User: The target is a DUF2190 family protein from Vibrio algivorus.

Target sequence: MSREFPLGSPRSRGNSDVVLPRQFVDALTAGVAVSISDANSGHPIVKLFDGSAFAGFSVSDIDQVTKTTGVIKTGEAVCLRVKEDAILVVGEGFAVDDTTGELVPAGTDGSTTINGEVADIGVNGLDGFGEVIHGCALVNLYGGAITLTTSTQDPQLASIKPSTAKK

Starting nanobody, numbered sequentially: EVQLVESGGGLVQPGGSLRLSCTASGMTYYAIITGWYRQAPGNQRELAATITSSGRTEYADSVKGRFTISRDKNTVYLQMNSLKPEDTAVYYCHLLVFRGPNFSPHYWGQGTQVTVSS

The predicted pose of the binder on its target:
């Protein structure tokens, strides 16, 4: 059945798909959020998401020898890892855990809200090394994390803006 | 239907403490910003404190060092210490929810009265 998807691969290919090759540092697995670690190399270097500088999600073409991975920024029905015991709802917003980079409901404590929505749940992710990751989700990615601001006088003026523009 | 239930308001003497609580019911998602706003008679509603899902806080200058905001899922708390008569106001719980790029509703409580008088 078509309930198995490569981690970080969109189910529906379109012109809005943005996947960029990146070098990474430290330990990283496929299907999680990543942060910009160093932009000075002419191409950004990424690392496991640490709560800031959201760059996208790692994909199953990750190479542990060369320390390279695709990083998907936009796409439809992208398969990603869900944090243990997190419950996502189709059609609702989502976030990434600031320490594991895994999907959690939008507004979960210690998380960063992503410009997107849940498209499906309970799917199997393929990590590119033959492992099947159960309980993944498909999400629609429109680009960037949501930047939160507040007004000291009127909270209706609080703004929600993506932190990274879609290419 | 989302409903906010506020508690912990009341009458207290200057220098006293109160702990406000606000719990959201009727939703299966969490707010990305939660906060407390207050309105004294004849004044505009003003920020007292906010906290985001990532843990960032903001306080009005008039309450810094005396008030502490915290949250646990859909419950937000405001610990108010060293209360002064000028803290007398109706305190409103506020939630901003992100349900997707085109739907980010705001929810407000009915307000709870805090009165600080000797």

Expert: All structures and binding effects here are predictions from modelled interfaces, not measurements.

User: What does R56S do? The binder's R56, in CDR2, grazes target L148.

Expert: It is predicted to be neutral. Serine makes no lasting contact, and arginine probably contributed little. The starting design remains the incumbent.

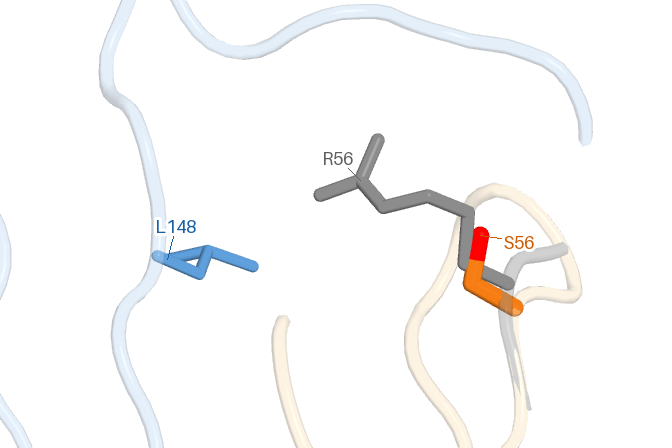
R56S near target L148, with the old side chain gray, the new one orange and target residues blue. These views use one predicted model apiece and draw its polar contacts as dashes; a bond that most other predictions lack is treated as absent in the text.

User: And L96F? This CDR3 leucine rests against target I160.

Expert: The change is predicted to be beneficial, making this mutant the incumbent. F96 has no persistent contact, but the binder shifts: I32 reaches target I146, and S53 and S54 hydrogen-bond to target S111's backbone, while Y30 loses several contacts. The benefit may therefore be indirect.

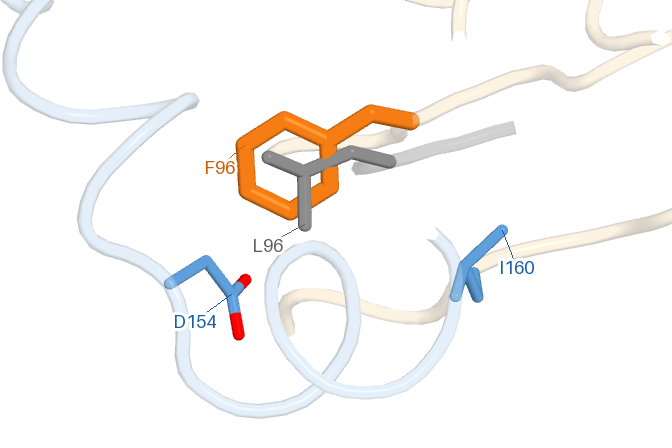
L96F with target D154 and I160.

User: What about Y30F+R99K+P101I? Y30 in CDR1 touches target G107. In CDR3, R99 salt-bridges target E92 and bonds backbone to backbone with G93, while P101 meets target E117 and Y142.

Expert: Together they are predicted to destabilize the complex greatly. No reliable pose emerges, so the cause is unclear.

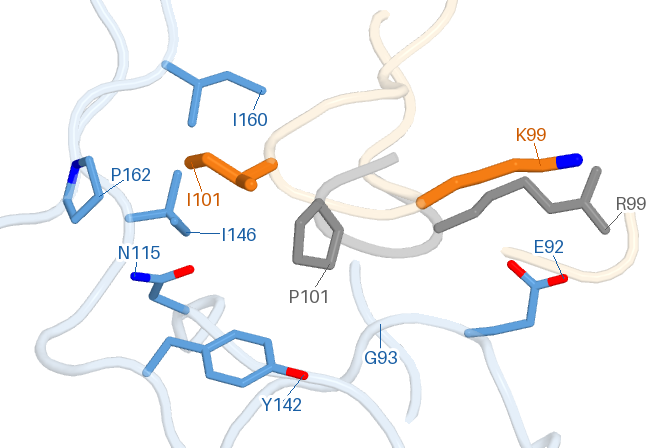
P101I and R99K with target residues including E92, G93 and Y142.

User: Next is I33T+T52E+S53G. I33 contacts target L148, T52 has no regular partner, and S53 lies against target G107, hydrogen-bonding to the G110 and S111 backbones.

Expert: This is predicted to be strongly deleterious, and its placement is uncertain. Lost hydrophobic surface, added charge or a floppier CDR2 could each contribute.

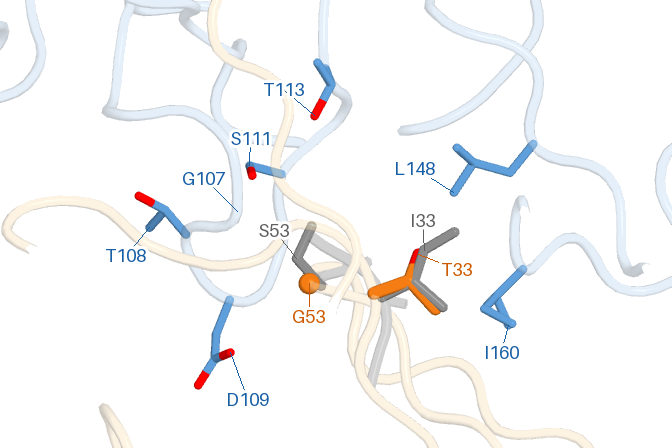
S53G and I33T with target residues including G107, S111 and L148.

User: How does I32L fare? I32, in CDR1, nestles against target A106, T113 and I146.

Expert: It is predicted to be deleterious. Leucine meets target L148 instead, and the binder shifts, regaining some Y30 contacts but losing the bonds to target S111. Isoleucine's branching near the backbone probably fits this patch better.

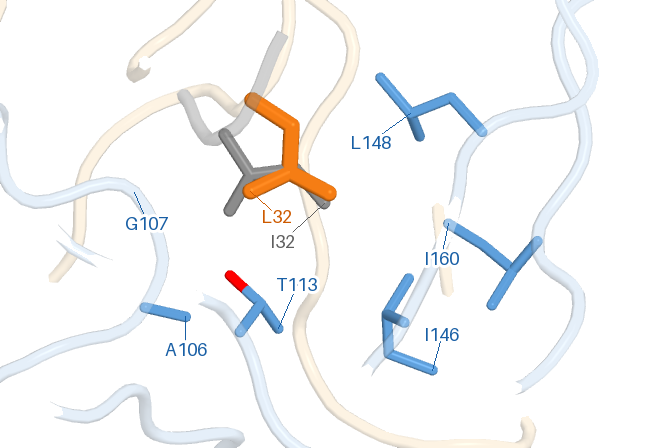
I32L with target residues including A106, T113, I146 and L148.

User: And S53L+R99Y+H106L? S53 bonds to target G110 and S111, R99 to target E92 and G93, and CDR3's H106 has no stable partner.

Expert: A large destabilization is predicted, with no dependable pose. Leucine might crowd the target loop beside position 53, but that change is not isolated.

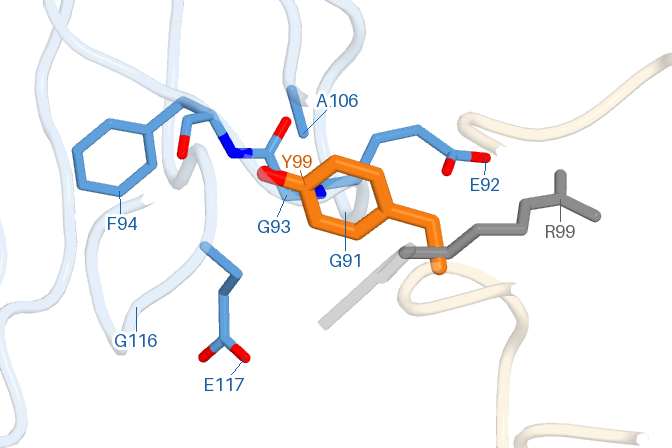
R99Y overlaid on the incumbent's pose, near target E92 and G93.

User: What of I32P+E58R? I32 touches target A106, T113 and I146, while E58 in CDR2 has no consistent contact.

Expert: The pair is predicted to be highly deleterious, and the binder finds no convincing position. Proline may distort CDR1, though the charge reversal could also matter.

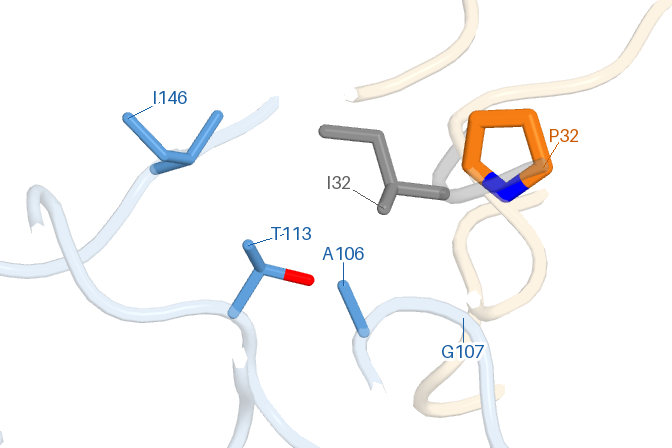
I32P overlaid on the incumbent's pose, with target A106, G107, T113 and I146.

User: Then I32L+T57H+G100S? I32 occupies that same patch, T57 in CDR2 lacks a partner, and G100 in CDR3 skims target G93 and G116.

Expert: This mutant is predicted to destabilize the complex. H57 stays unengaged and S100 brushes target G91 and G93. L32 again moves to target L148 and the S111 bonds disappear, suggesting that I32L is the main problem.

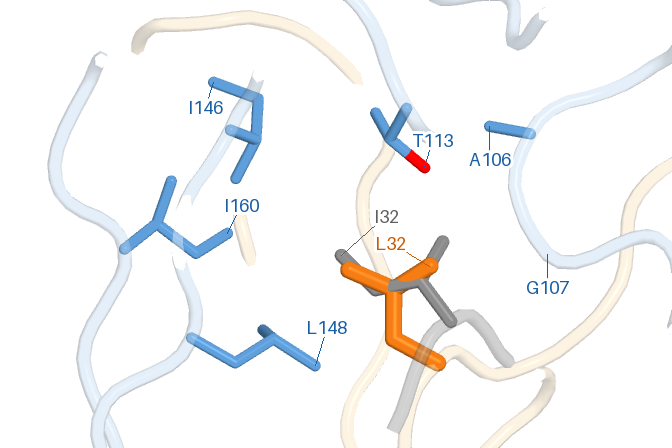
I32L with target residues including A106, T113 and L148.

User: What happens with S54N+H94V+H106N? S54 in CDR2 shares a backbone hydrogen bond with target S111, and neither CDR3 histidine has a lasting contact.

Expert: The combination is predicted to be severely deleterious. No trustworthy pose results, and the earlier contacts do not explain so large a loss.

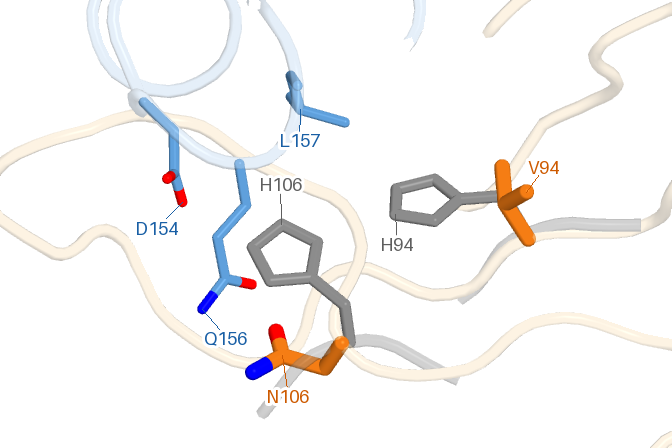
H106N and H94V overlaid on the incumbent's pose, with target D154, Q156 and L157.

User: And I32N+S53T+H94R? I32 meets target A106, T113 and I146, S53 meets target G107, G110 and S111, and H94 is unengaged.

Expert: These changes are predicted to be deleterious. In a shifted pose, T53 keeps serine's contacts, N32 hydrogen-bonds to target T113, and R94 salt-bridges target D154. The new polar links may not repay the loss of isoleucine's hydrophobic fit.

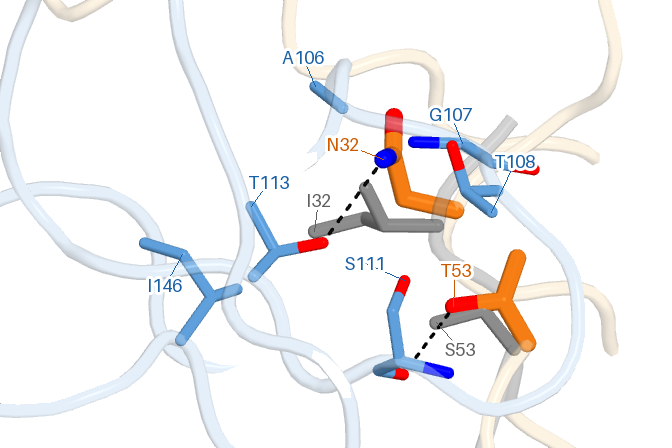
S53T and I32N with target residues including G107, S111 and T113.

User: How about Y30N+I33R in CDR1? Y30 touches target G107, and I33 touches target L148.

Expert: The pair is predicted to stabilize the complex and is carried forward. N30 keeps its contact, while R33 lies along target L148 and hydrogen-bonds to the T149 backbone. As the pose adjusts, I32 trades target I146 for L148. Arginine's greasy stem and polar tip plausibly suit this spot, though N30 may share the credit.

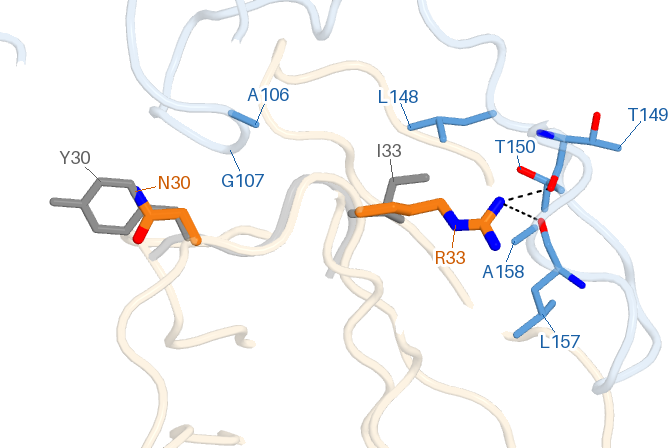
I33R and Y30N with target residues including G107, L148 and T149.

User: What does F96P+R99H do? F96 now contacts target L148, and R99 still holds target E92 and G93.

Expert: It is predicted to be very deleterious, leaving no well-defined pose. Proline may disrupt the base of CDR3, but histidine's part cannot be separated.

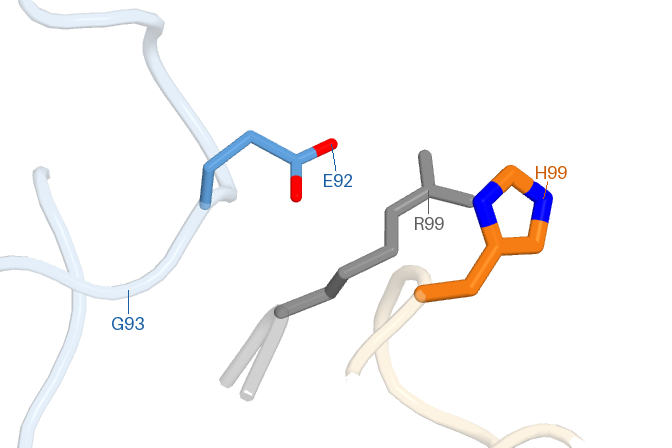
R99H overlaid on the incumbent's pose, beside target E92 and G93.

User: And F96L+G100N+P101V? F96 touches target L148, G100 grazes target G93 and G116, and P101 rests on target G116, E117 and Y142.

Expert: This mutant is predicted to be beneficial and becomes the incumbent. The restored L96 meets target L157, N100 brushes target G91, G93 and E117, and V101 keeps target Y142. The binder's Y37 and H94 gain target P155, so a reshaped CDR3 may seat the binder better against the target's tail. No single change can be credited.

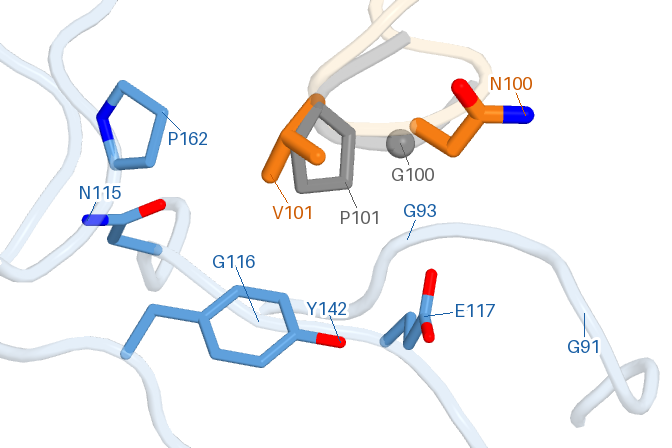
P101V and G100N with target residues including G93, E117 and Y142.

User: What about R33S+R99Y? R33 engages target L148 and T149, and R99 engages target E92 and G93.

Expert: They are predicted to destabilize the complex sharply. S33 hardly reaches target L148 and loses the T149 bond, while Y99 keeps only the backbone bond to target G93. The binder shifts, and framework Y37 and L47 lose contacts with the target's tail. Losing either arginine, or adding tyrosine's bulk, could be responsible.

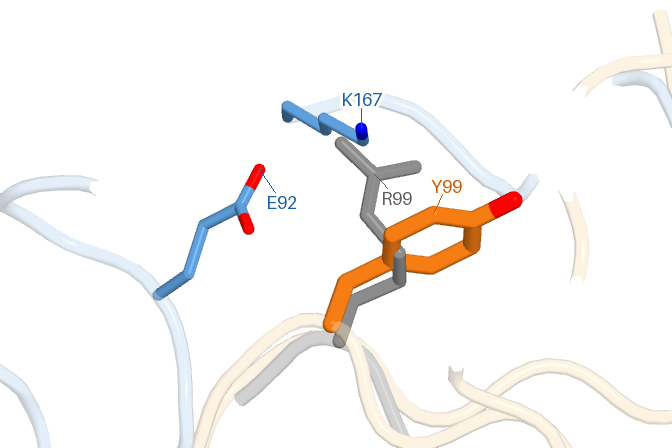
R99Y with target E92 and K167.

User: Next, T50L+F98W+S104A? T50 in CDR2 has no partner. In CDR3, F98 sits among target G93, T113, I146 and I160, and S104 skims target L157 and I160.

Expert: The prediction is deleterious. L50 grazes target L148 and T150, W98 exchanges target I160 for A106, and A104 loses touch. Added bulk may drive the accompanying shift, which separates framework L47 from target T152.

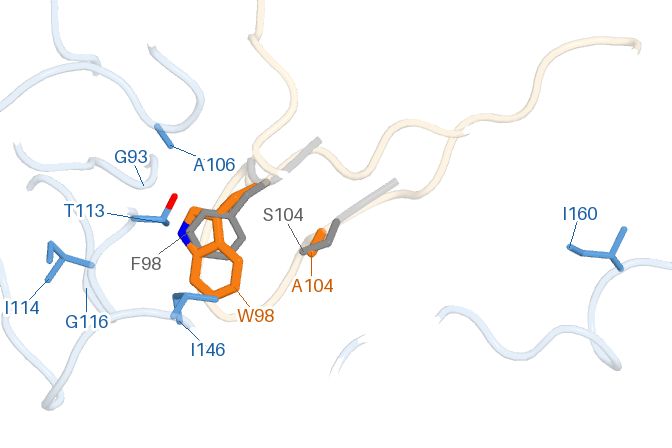
F98W and S104A with target residues including G93, T113, I146 and I160.

User: And R99L alone? R99 has its salt bridge to target E92 and backbone bond to G93.

Expert: It is predicted to be neutral, so the incumbent stays. Leucine loses the salt bridge but keeps the backbone bond. The charge therefore seems dispensable, which points toward S33 or tyrosine's bulk in R33S+R99Y.

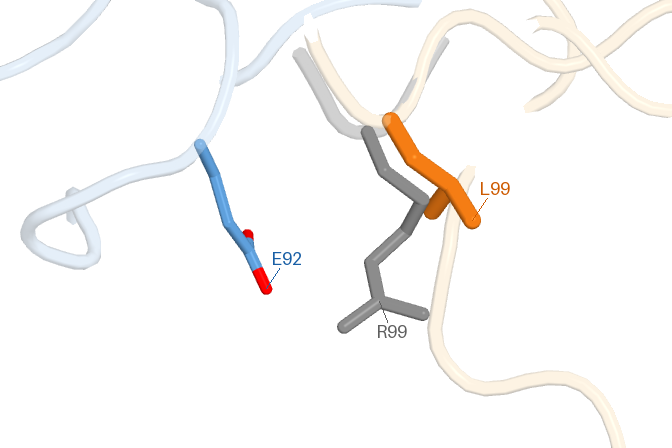
R99L beside target E92.

User: What does H106D do? H106 lightly contacts target L157.

Expert: This change is predicted to be neutral and is not kept. D106 has no lasting partner, suggesting a peripheral position. Elsewhere, S54 gains a hydrogen bond to target D98 and Y37 loses target Q153.

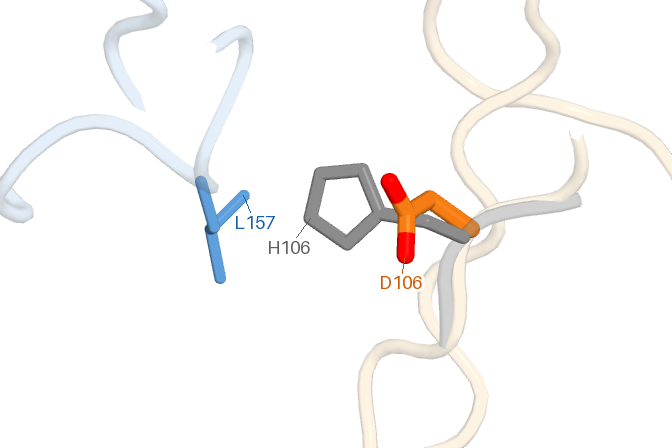
H106D near target L157.

User: Which design is best overall?

Expert: The incumbent carries Y30N+I33R+G100N+P101V, with position 96 back to leucine. It is predicted to bind far better than the start, with moderate confidence in the modelled interface.

Final sequence: EVQLVESGGGLVQPGGSLRLSCTASGMTYNAIRTGWYRQAPGNQRELAATITSSGRTEYADSVKGRFTISRDKNTVYLQMNSLKPEDTAVYYCHLLVFRNVNFSPHYWGQGTQVTVSS

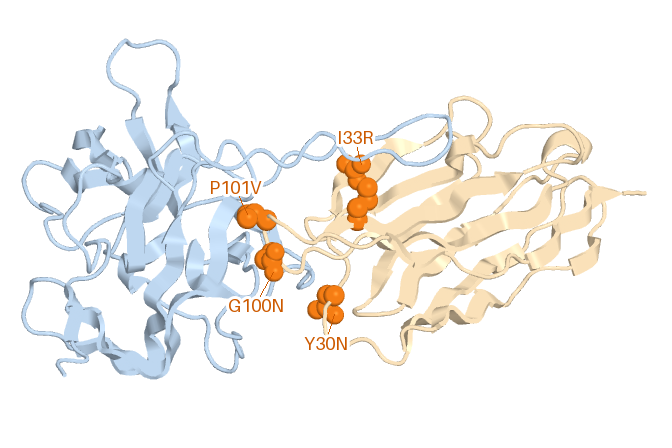
The final complex, with the target pale blue, the binder pale orange and side chains differing from the start as orange spheres.

User: What does this target want from a binder?

Expert: The predictions favor a well-fitted hydrophobic center: binder I32 against target A106, T113 and L148, with F98 against target T113, I146 and I160. Beside it, they favor R33, tested together with N30, covering target L148 and bonding to the T149 backbone.

Small polar residues at binder 53 and 54 suit the target backbone at G110 and S111. Binder 99 bonds to target G93 through its backbone and tolerates arginine or leucine, while V101 covers target Y142. The framework participates too, with R71 pairing with target D109, and Y37, R45, L47 and W108 holding the target's tail from T152 to P155.

The predictions argue against leucine at 32. Less directly, since these changes came in combinations, they discourage proline at 32 or 96, asparagine at 32, short polar residues at 33, and extra bulk at 50 or 98.